# Mutating an antibody Fv against a winged helix-turn-helix protein

The starting design is an antibody Fv whose heavy chain (HC) and light chain (LC) sit on neighbouring patches of a winged helix-turn-helix domain-containing protein. All structures and binding outcomes here are predicted by computation, and none is measured.

Target: MEFIKPRRKITYKERIQQIGELLNKYGEVSQIDLFKKWQITPHYIRTLLLYAKQVYTYAEYDEENGVLYIPERKQKGEASNE

Starting design: VH: QVQLKESGPGLVAPSQSLSITCTVSGFSLTTYGVNWVRQPPGKGLEWLGMIRKKGKEYYNSALKSRLSISKDNSKSQVFLKMNSLHTDDTARYYCARMVNLLLDYWGQGTTLTVSS VL: DIQMTQSPASLSASVGETVTITCRASGNIDKYLAWYQQKQGKSPQLLVYYGTALKDGVPSRFSGSGSGTQYSLKINSLQPEDFGSYYCQHLDKRTATFGGGTKLEIK

A model of the two together, with the target as the first chain:
Amino acid sequence: MEFIKPRRKITYKERIQQIGELLNKYGEVSQIDLFKKWQITPHYIRTLLLYAKQVYTYAEYDEENGVLYIPERKQKGEASNE
Amino acid sequence: QVQLKESGPGLVAPSQSLSITCTVSGFSLTTYGVNWVRQPPGKGLEWLGMIRKKGKEYYNSALKSRLSISKDNSKSQVFLKMNSLHTDDTARYYCARMVNLLLDYWGQGTTLTVSS
Amino acid sequence: DIQMTQSPASLSASVGETVTITCRASGNIDKYLAWYQQKQGKSPQLLVYYGTALKDGVPSRFSGSGSGTQYSLKINSLQPEDFGSYYCQHLDKRTATFGGGTKLEIK
Repeated sequence: MEFIKPRRKITYKERIQQIGELLNKYGEVSQIDLFKKWQITPHYIRTLLLYAKQVYTYAEYDEENGVLYIPERKQKGEASNE
Repeated sequence: QVQLKESGPGLVAPSQSLSITCTVSGFSLTTYGVNWVRQPPGKGLEWLGMIRKKGKEYYNSALKSRLSISKDNSKSQVFLKMNSLHTDDTARYYCARMVNLLLDYWGQGTTLTVSS
Repeated sequence: DIQMTQSPASLSASVGETVTITCRASGNIDKYLAWYQQKQGKSPQLLVYYGTALKDGVPSRFSGSGSGTQYSLKINSLQPEDFGSYYCQHLDKRTATFGGGTKLEIK
């Protein structure tokens, strides 16, 4: 006897859509937040974030912070990088 | 291929200033920040400061008055300067690349001895 | 600034034993934590990030755990090559605070 199979996996397209929702809601989405949310490898998360950047062309990716963000909204937050 | 290499004077007298250069290859200083970390003989790691990809500098608050970090993106170099040296500044000095807030690649370090 | 208190400062263990190193933050860091390994005479190397994620190539006998202010690094079936020092680090945009380190000696 096996336990019931887990619910269906989140598809690649669904992950890109969820990234877009977080990006638009908060102005940014970080690798560590997605790691906490999805428990998938950070390498794969980075791949997803870089692809999401191509889909959401208003966004940029910050390698230092591991964050996909919207620059216009980040300009008000540049003082917070202090 | 990512590499960082520190170079410095090796031996410096007390009260003088230190200048160490971190030369990087395999990545751009316009994309990644660099951190400075030191380690006194037989002791632990002490973070000194960082310079972010856009040039913002942050320092260990205990050492801030004596430290200056700068860079030249076109030469792929990051500079650490420390004033008013004393023997307690004797340590191995490392530079390390910052990715995802992590220090993923480190240089081999260079030893500074502060002695009369 | 967040302070990182690491314990023990030194530890002796035999090959095959399991050891645990702990790191306590002075405030909630919510998995913004990495572990580094430093073998004698070498530069530190990233081992674990985000509290629990192993860097590629790190043996599965290493595991990171914890949340909030309390974090641990566990090494199962200790091997001779695990000898060295271990450091935790708070991940932050403005600082990179290290714990005091744990020197692991193999008997």

Numbering is sequential along each chain, and residues without an HC or LC label belong to the target. The HC loops gather around the acidic stretch from Asp62 to Asn65, while the LC lies against the helical residues Gln31, Ile32, Phe35, Lys36 and Pro42. Each mutant is made from, and compared with, the current lead, the best design so far.

## Mutant 1

LC Lys31 touches Lys36, and LC Tyr49 touches Pro42. LC Tyr50 hydrogen-bonds to Gln31 and lies against Ile32, Phe35 and Pro42. Is binding worse or better with LC K31I, Y49R and Y50E?

Prediction: Far worse. No reliable binding geometry emerges. Replacing both aromatic rings with charges probably suits this largely nonpolar patch poorly, though the mutations' effects cannot be separated. The starting design remains the lead.

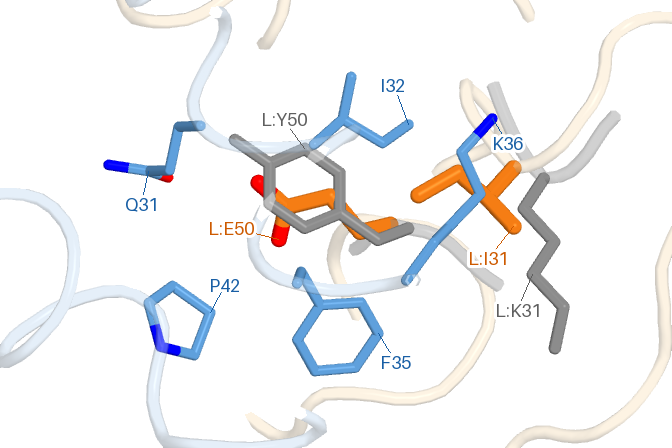
LC Y50E and K31I are overlaid on the earlier pose near Gln31, Ile32, Phe35, Lys36 and Pro42, with old side chains gray, new ones orange and target residues blue. In every panel, a dashed line is a polar contact in that particular model; the discussion ignores those that don't recur across predictions.

## Mutant 2

HC Val99, in CDR-H3, only grazes Glu63 and Glu64. Is HC V99A a neutral change for binding?

Prediction: No, it is beneficial. Alanine makes equally faint contact, so the contacts do not explain the gain. A smaller, unbranched side chain may help the neighbouring backbone settle against the target. This becomes the current lead.

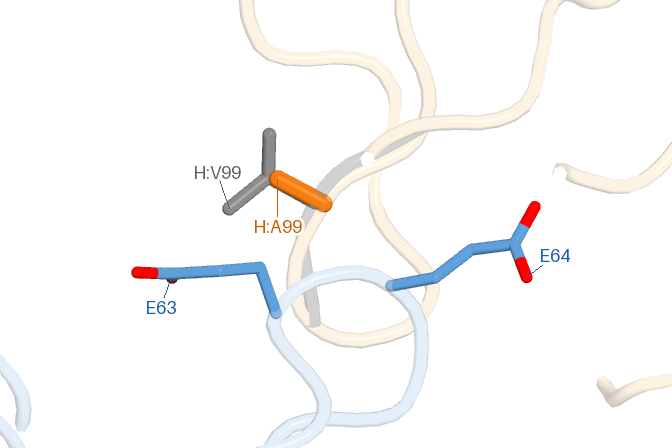
HC V99A is shown beside Glu63 and Glu64.

## Mutant 3

HC Tyr32 rests on Glu63. In CDR-L2, LC Thr52 brushes Phe35, and LC Ala53 meets Phe35 and Pro42. True or false: HC Y32F with LC T52I and A53R strengthens binding.

Prediction: False; binding gets much weaker. HC Phe32 keeps Glu63 and LC Ile52 gains Phe35, but LC Arg53 trades Phe35 for Thr41. LC Lys31 leaves Lys36, and LC Tyr50 stops packing against Gln31. Added bulk may be shifting the LC, so that the lead stays ahead.

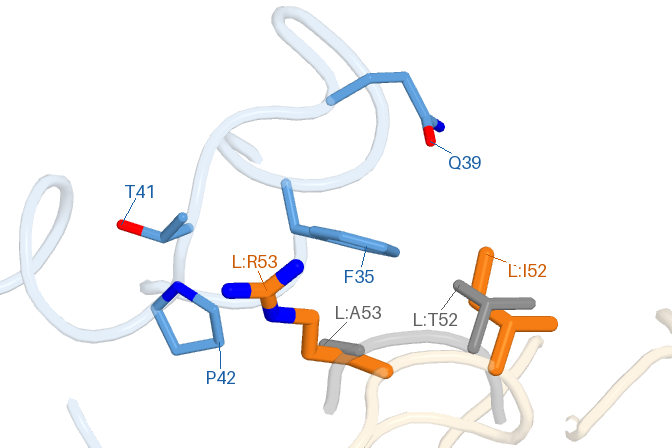
LC A53R and T52I appear with Phe35, Gln39, Thr41 and Pro42.

## Mutant 4

HC Tyr32, in CDR-H1, lays its ring against Glu63. In what direction, if any, would HC Y32K move binding?

Prediction: Sharply downward. Lysine reaches Glu63 but forms no salt bridge. HC Thr31 loses Glu63, and HC Asn100 loses a hydrogen bond to Gln31 present in the lead. The ring probably supports these loops in a way a flexible side chain cannot. Tyrosine is kept.

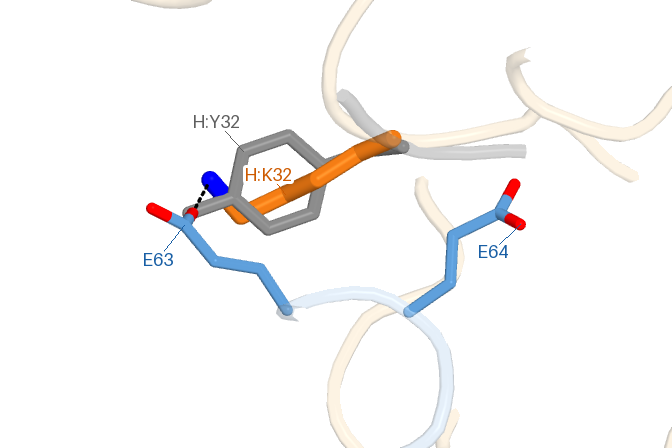
HC Y32K is shown with Glu63 and Glu64.

## Mutant 5

LC Tyr32 contacts Ile32, LC Tyr50 spans Gln31, Ile32, Phe35 and Pro42, and LC Thr52 skims Phe35. What verdict describes the binding consequence of LC Y32F, Y50E and T52I?

Prediction: Decline, and a large one. LC Phe32 holds Ile32 and LC Ile52 meets Phe35. LC Glu50 still hydrogen-bonds to Gln31 but gives up Ile32 and Phe35, and LC Lys31, LC Ala53 and HC Asn100 also lose contacts. The missing ring is a plausible cause, although it is not tested alone. The lead stands.

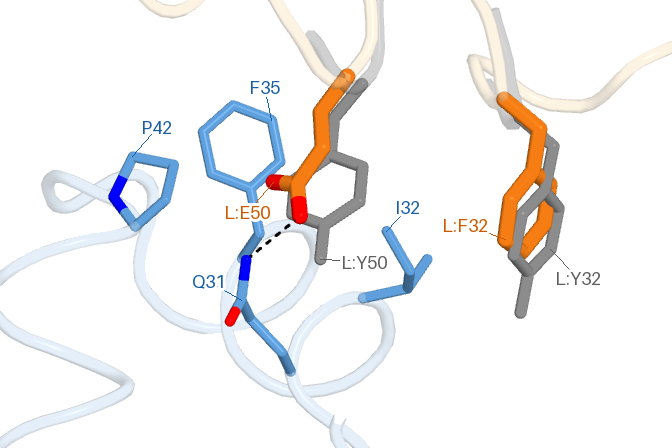
LC Y50E and Y32F face Gln31, Ile32, Phe35 and Pro42.

## Mutant 6

HC Gly33 hydrogen-bonds to Glu64 through its backbone. Is binding worse or better with HC G33S?

Prediction: Far worse. Serine keeps that bond and adds another to Glu64, so the contacts alone would mislead. A side chain here may crowd Glu64 or strain a backbone shape suited to glycine. Glycine stays.

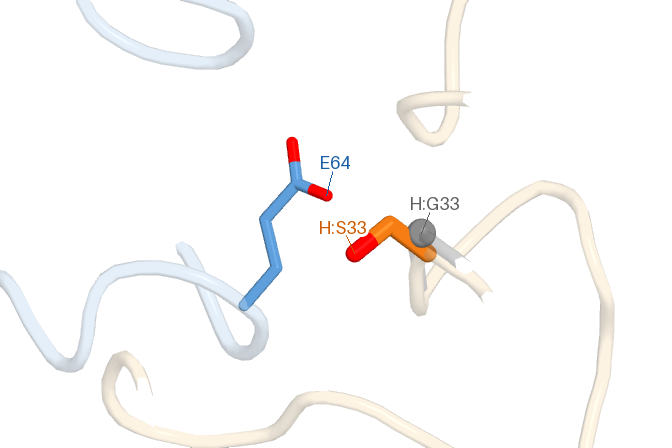
HC G33S is shown next to Glu64.

## Mutant 7

HC Tyr32 touches Glu63, and LC Tyr32 touches Ile32. HC Lys53, in CDR-H2, forms a salt bridge with Asp62 and contacts Glu64 and Glu82. Is HC Y32W and K53I with LC Y32W a neutral combination?

Prediction: No, it is detrimental. Both tryptophans keep their partners, and HC Ile53 retains a backbone bond to Glu64, but the salt bridge and Glu82 contact disappear. HC Leu101 also loses Asn65, and LC Lys31 loses Lys36. Removing positive charge beside an acidic surface likely contributes. The lead is unchanged.

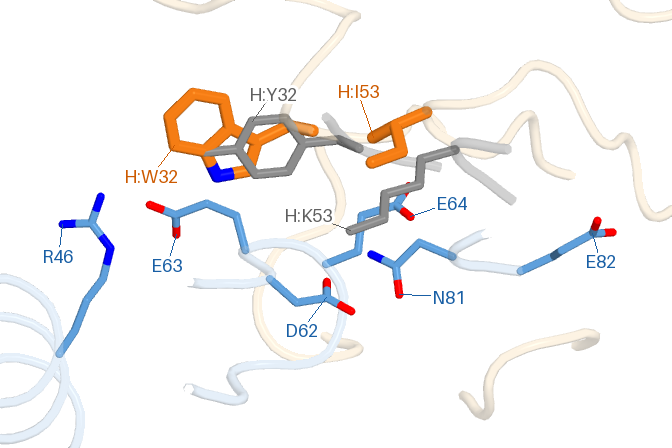
HC K53I and Y32W appear with target residues including Asp62, Glu63, Glu64 and Glu82.

## Mutant 8

HC Tyr32 lies on Glu63, and HC Ala99 grazes Glu63 and Glu64. HC Arg52 forms a salt bridge with Glu64 and a hydrogen bond with Asn65. True or false: HC Y32K, R52N and A99R together strengthen binding.

Prediction: False; binding gets far weaker, with no dependable placement on the target. HC Y32K is already costly alone. Removing the salt-bridging arginine and enlarging HC position 99 may add to the damage. None is carried forward.

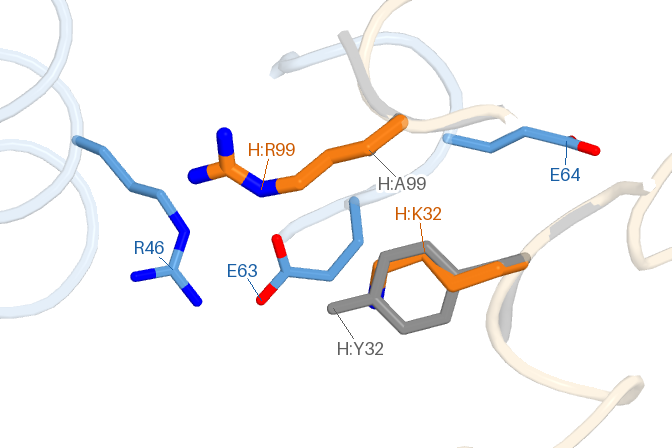
HC A99R and Y32K are overlaid on the earlier pose near Arg46, Glu63 and Glu64.

## Mutant 9

HC Gly33 meets Glu64 with its backbone alone. In what direction, if any, would HC G33A move binding?

Prediction: Downward, though less steeply than with serine. Alanine keeps the hydrogen bond and presses against Glu64. That even a methyl group is unfavorable suggests there is little room here. The lead keeps glycine.

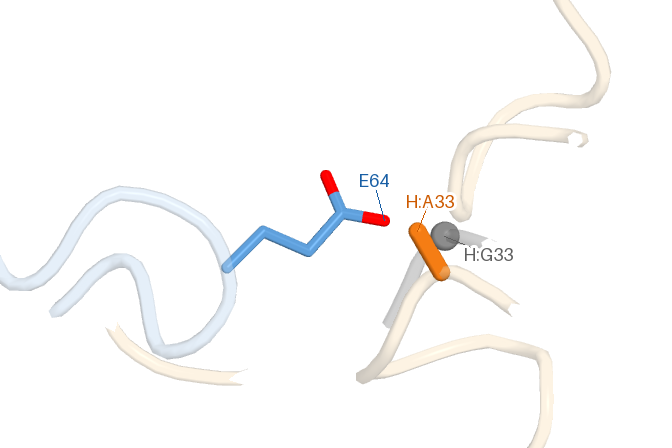
HC G33A is shown against Glu64.

## Mutant 10

HC Arg52 pairs its charge with Glu64 and hydrogen-bonds to Asn65. What verdict describes the binding consequence of HC R52Y?

Prediction: Decline. Tyrosine touches Glu64 and Glu82 but makes neither polar interaction. HC Lys53 also loses its bridge to Asp62, and HC Lys54 leaves Glu82. Packing apparently cannot replace charge pairing here, and arginine is retained.

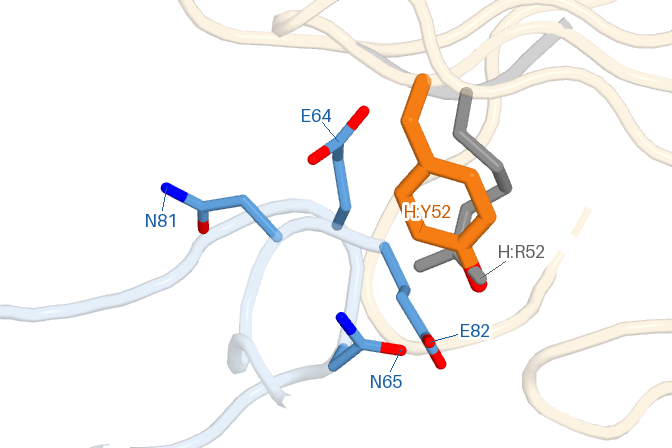
HC R52Y appears with Glu64, Asn65, Asn81 and Glu82.

## Mutant 11

LC Lys31 touches Lys36, LC Thr52 brushes Phe35, and LC Lys93, in CDR-L3, rests on Asn65. Is binding worse or better with LC K31N, T52S and K93R?

Prediction: Better. LC Arg93 keeps Asn65 while adding a salt bridge to Glu28 and a hydrogen bond to the Lys76 backbone. LC Asn31 and Ser52 preserve the old contacts, with asparagine removing a like charge beside Lys36. Either electrostatic change could help, but neither is isolated. All three mutations enter the current lead.

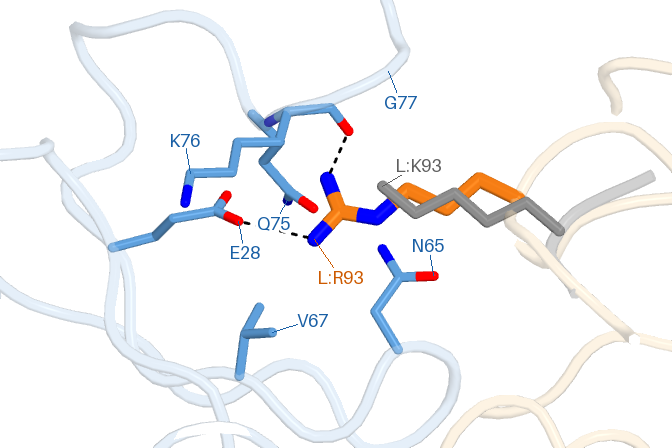
LC K93R is shown with target residues including Glu28, Asn65 and Lys76.

## Mutant 12

HC Leu102, in CDR-H3, has no consistent contact with the target. Is HC L102I a neutral change?

Prediction: Yes, about neutral. Isoleucine also stays clear of the target, which probably explains the tolerance. HC Lys54 and Tyr58 gain hydrogen bonds to the terminal Glu82 without evident benefit. The lead keeps leucine.

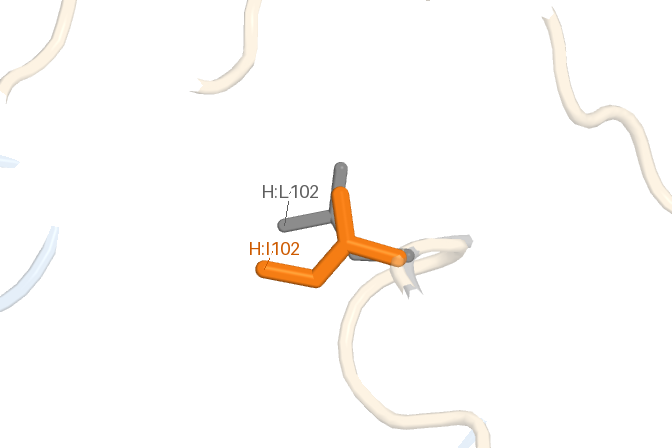
HC L102I is shown with no target residue close enough to draw.

## Mutant 13

LC Tyr32 lies against Ile32, while HC Lys56 and LC Lys55 have no lasting target contacts in the lead. True or false: HC K56T with LC Y32R and K55Q strengthens binding.

Prediction: True, binding improves. LC Arg32 still meets Ile32, presumably through its hydrocarbon stem. HC Thr56 grazes Glu82, LC Gln55 touches nothing steadily, and HC Asn100 loses its bond to Gln31. These contacts do not account for the gain. The mutant becomes the current lead.

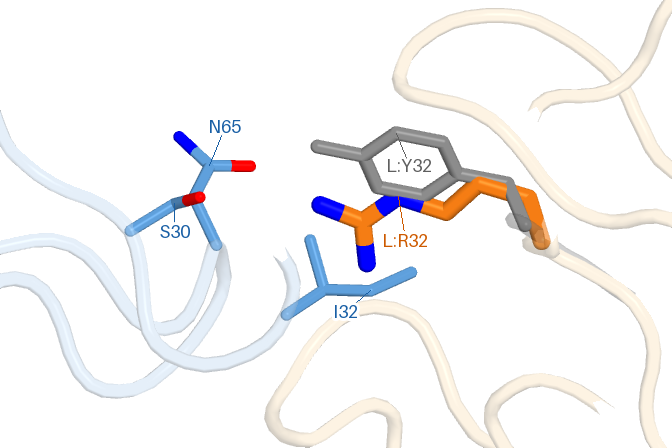
LC Y32R appears with Ser30, Ile32 and Asn65.

## Mutant 14

HC Arg52 engages Glu64, Asn65 and Glu82. LC Ser52 skims Phe35, and LC Ala53 touches Phe35 and Pro42. In what direction, if any, would HC R52H with LC S52V and A53Y move binding?

Prediction: Downward. LC Val52 gains Phe35, LC Tyr53 adds Thr41, and HC Asn100 reaches Gly66. HC His52 hydrogen-bonds to Glu64 but loses the salt bridge, Asn65 and Glu82. As with HC R52Y, the missing charge pair is a likely cause, though LC crowding may contribute. The lead holds.

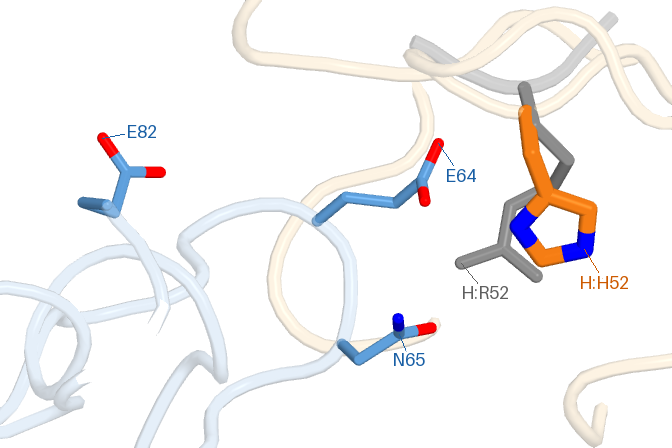
HC R52H is shown with Glu64, Asn65 and Glu82.

## Mutant 15

HC Gly33 and Leu101 both make backbone hydrogen bonds to Glu64, and the leucine also touches Asn65. LC Tyr49 rests on Pro42. What verdict describes the binding consequence of HC G33F and L101G with LC Y49R?

Prediction: Decline, a severe one that leaves no trustworthy pose. Phenylalanine probably cannot fit where even alanine is unfavorable, and glycine may loosen CDR-H3, but individual effects are unresolved. The lead stays.

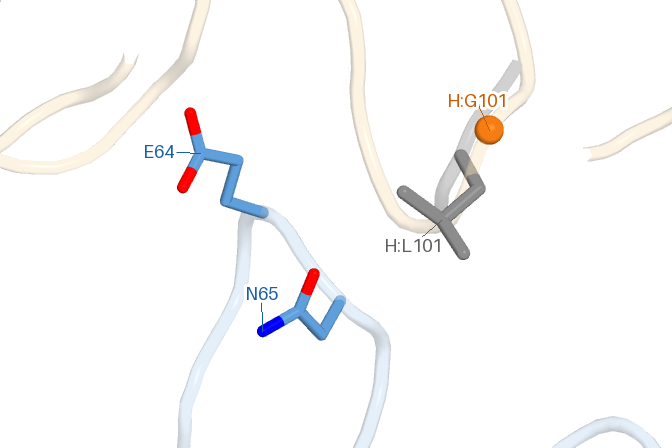
HC L101G is overlaid on the earlier pose beside Glu64 and Asn65.

## Mutant 16

HC Lys54, in CDR-H2, makes only glancing contact with Glu82. Is binding worse or better with HC K54R?

Prediction: Neither; it is essentially unchanged. Arginine sits more fully against Glu82, but a likely mobile chain end may offer little grip. Lysine is kept.

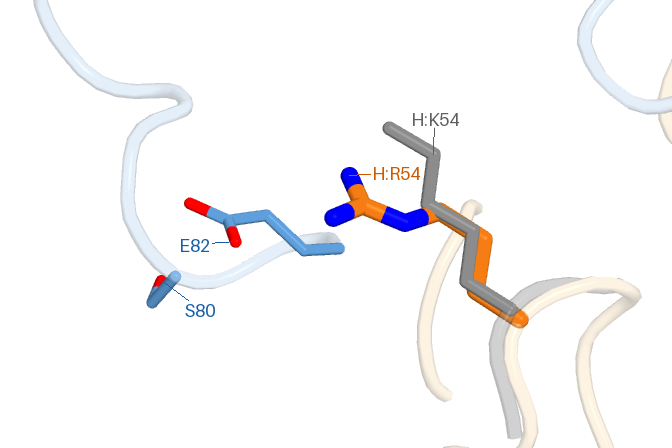
HC K54R appears with Ser80 and Glu82.

## The final design and the target's preferences

The best design overall is mutant 13, carrying HC K56T and V99A with LC K31N, Y32R, T52S, K55Q and K93R. It is predicted to bind far better than the start, with a confidently modelled interface.

Final design: VH: QVQLKESGPGLVAPSQSLSITCTVSGFSLTTYGVNWVRQPPGKGLEWLGMIRKKGTEYYNSALKSRLSISKDNSKSQVFLKMNSLHTDDTARYYCARMANLLLDYWGQGTTLTVSS VL: DIQMTQSPASLSASVGETVTITCRASGNIDNRLAWYQQKQGKSPQLLVYYGSALQDGVPSRFSGSGSGTQYSLKINSLQPEDFGSYYCQHLDRRTATFGGGTKLEIK

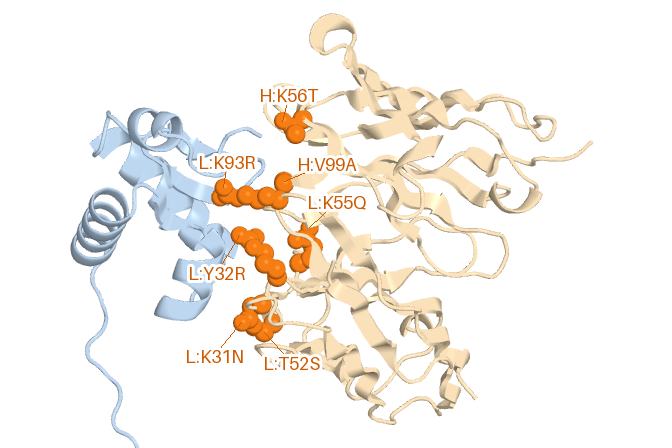
The whole final complex shows the target in pale blue, the binder in pale orange and side chains that differ from the start as orange spheres.

Around the target's acidic loop, the predictions favor precisely placed positive charge: HC Arg52 for Glu64 and Asn65, and probably HC Lys53 for Asp62. HC Gly33, Asn100 and Leu101 supply backbone hydrogen bonds. HC position 33 prefers no side chain, position 99 does better with alanine than valine, and position 32 favors tyrosine over lysine despite nearby Glu63.

On the helical patch, the favored designs keep LC Tyr49 and Tyr50, small residues at LC positions 52 and 53, and a side chain at LC position 32 that reaches Ile32. Neutral LC Asn31 beside Lys36 and LC Arg93 paired with Glu28 also feature, though the latter lies near the like charge of Lys74. This LC evidence all comes from combined mutations.

The predictions argue against crowding Glu64, giving up the CDR-H2 salt bridges, or replacing the LC rings over Phe35 and Pro42 with charges. Extra contacts with the terminal Glu82 bring no clear predicted gain.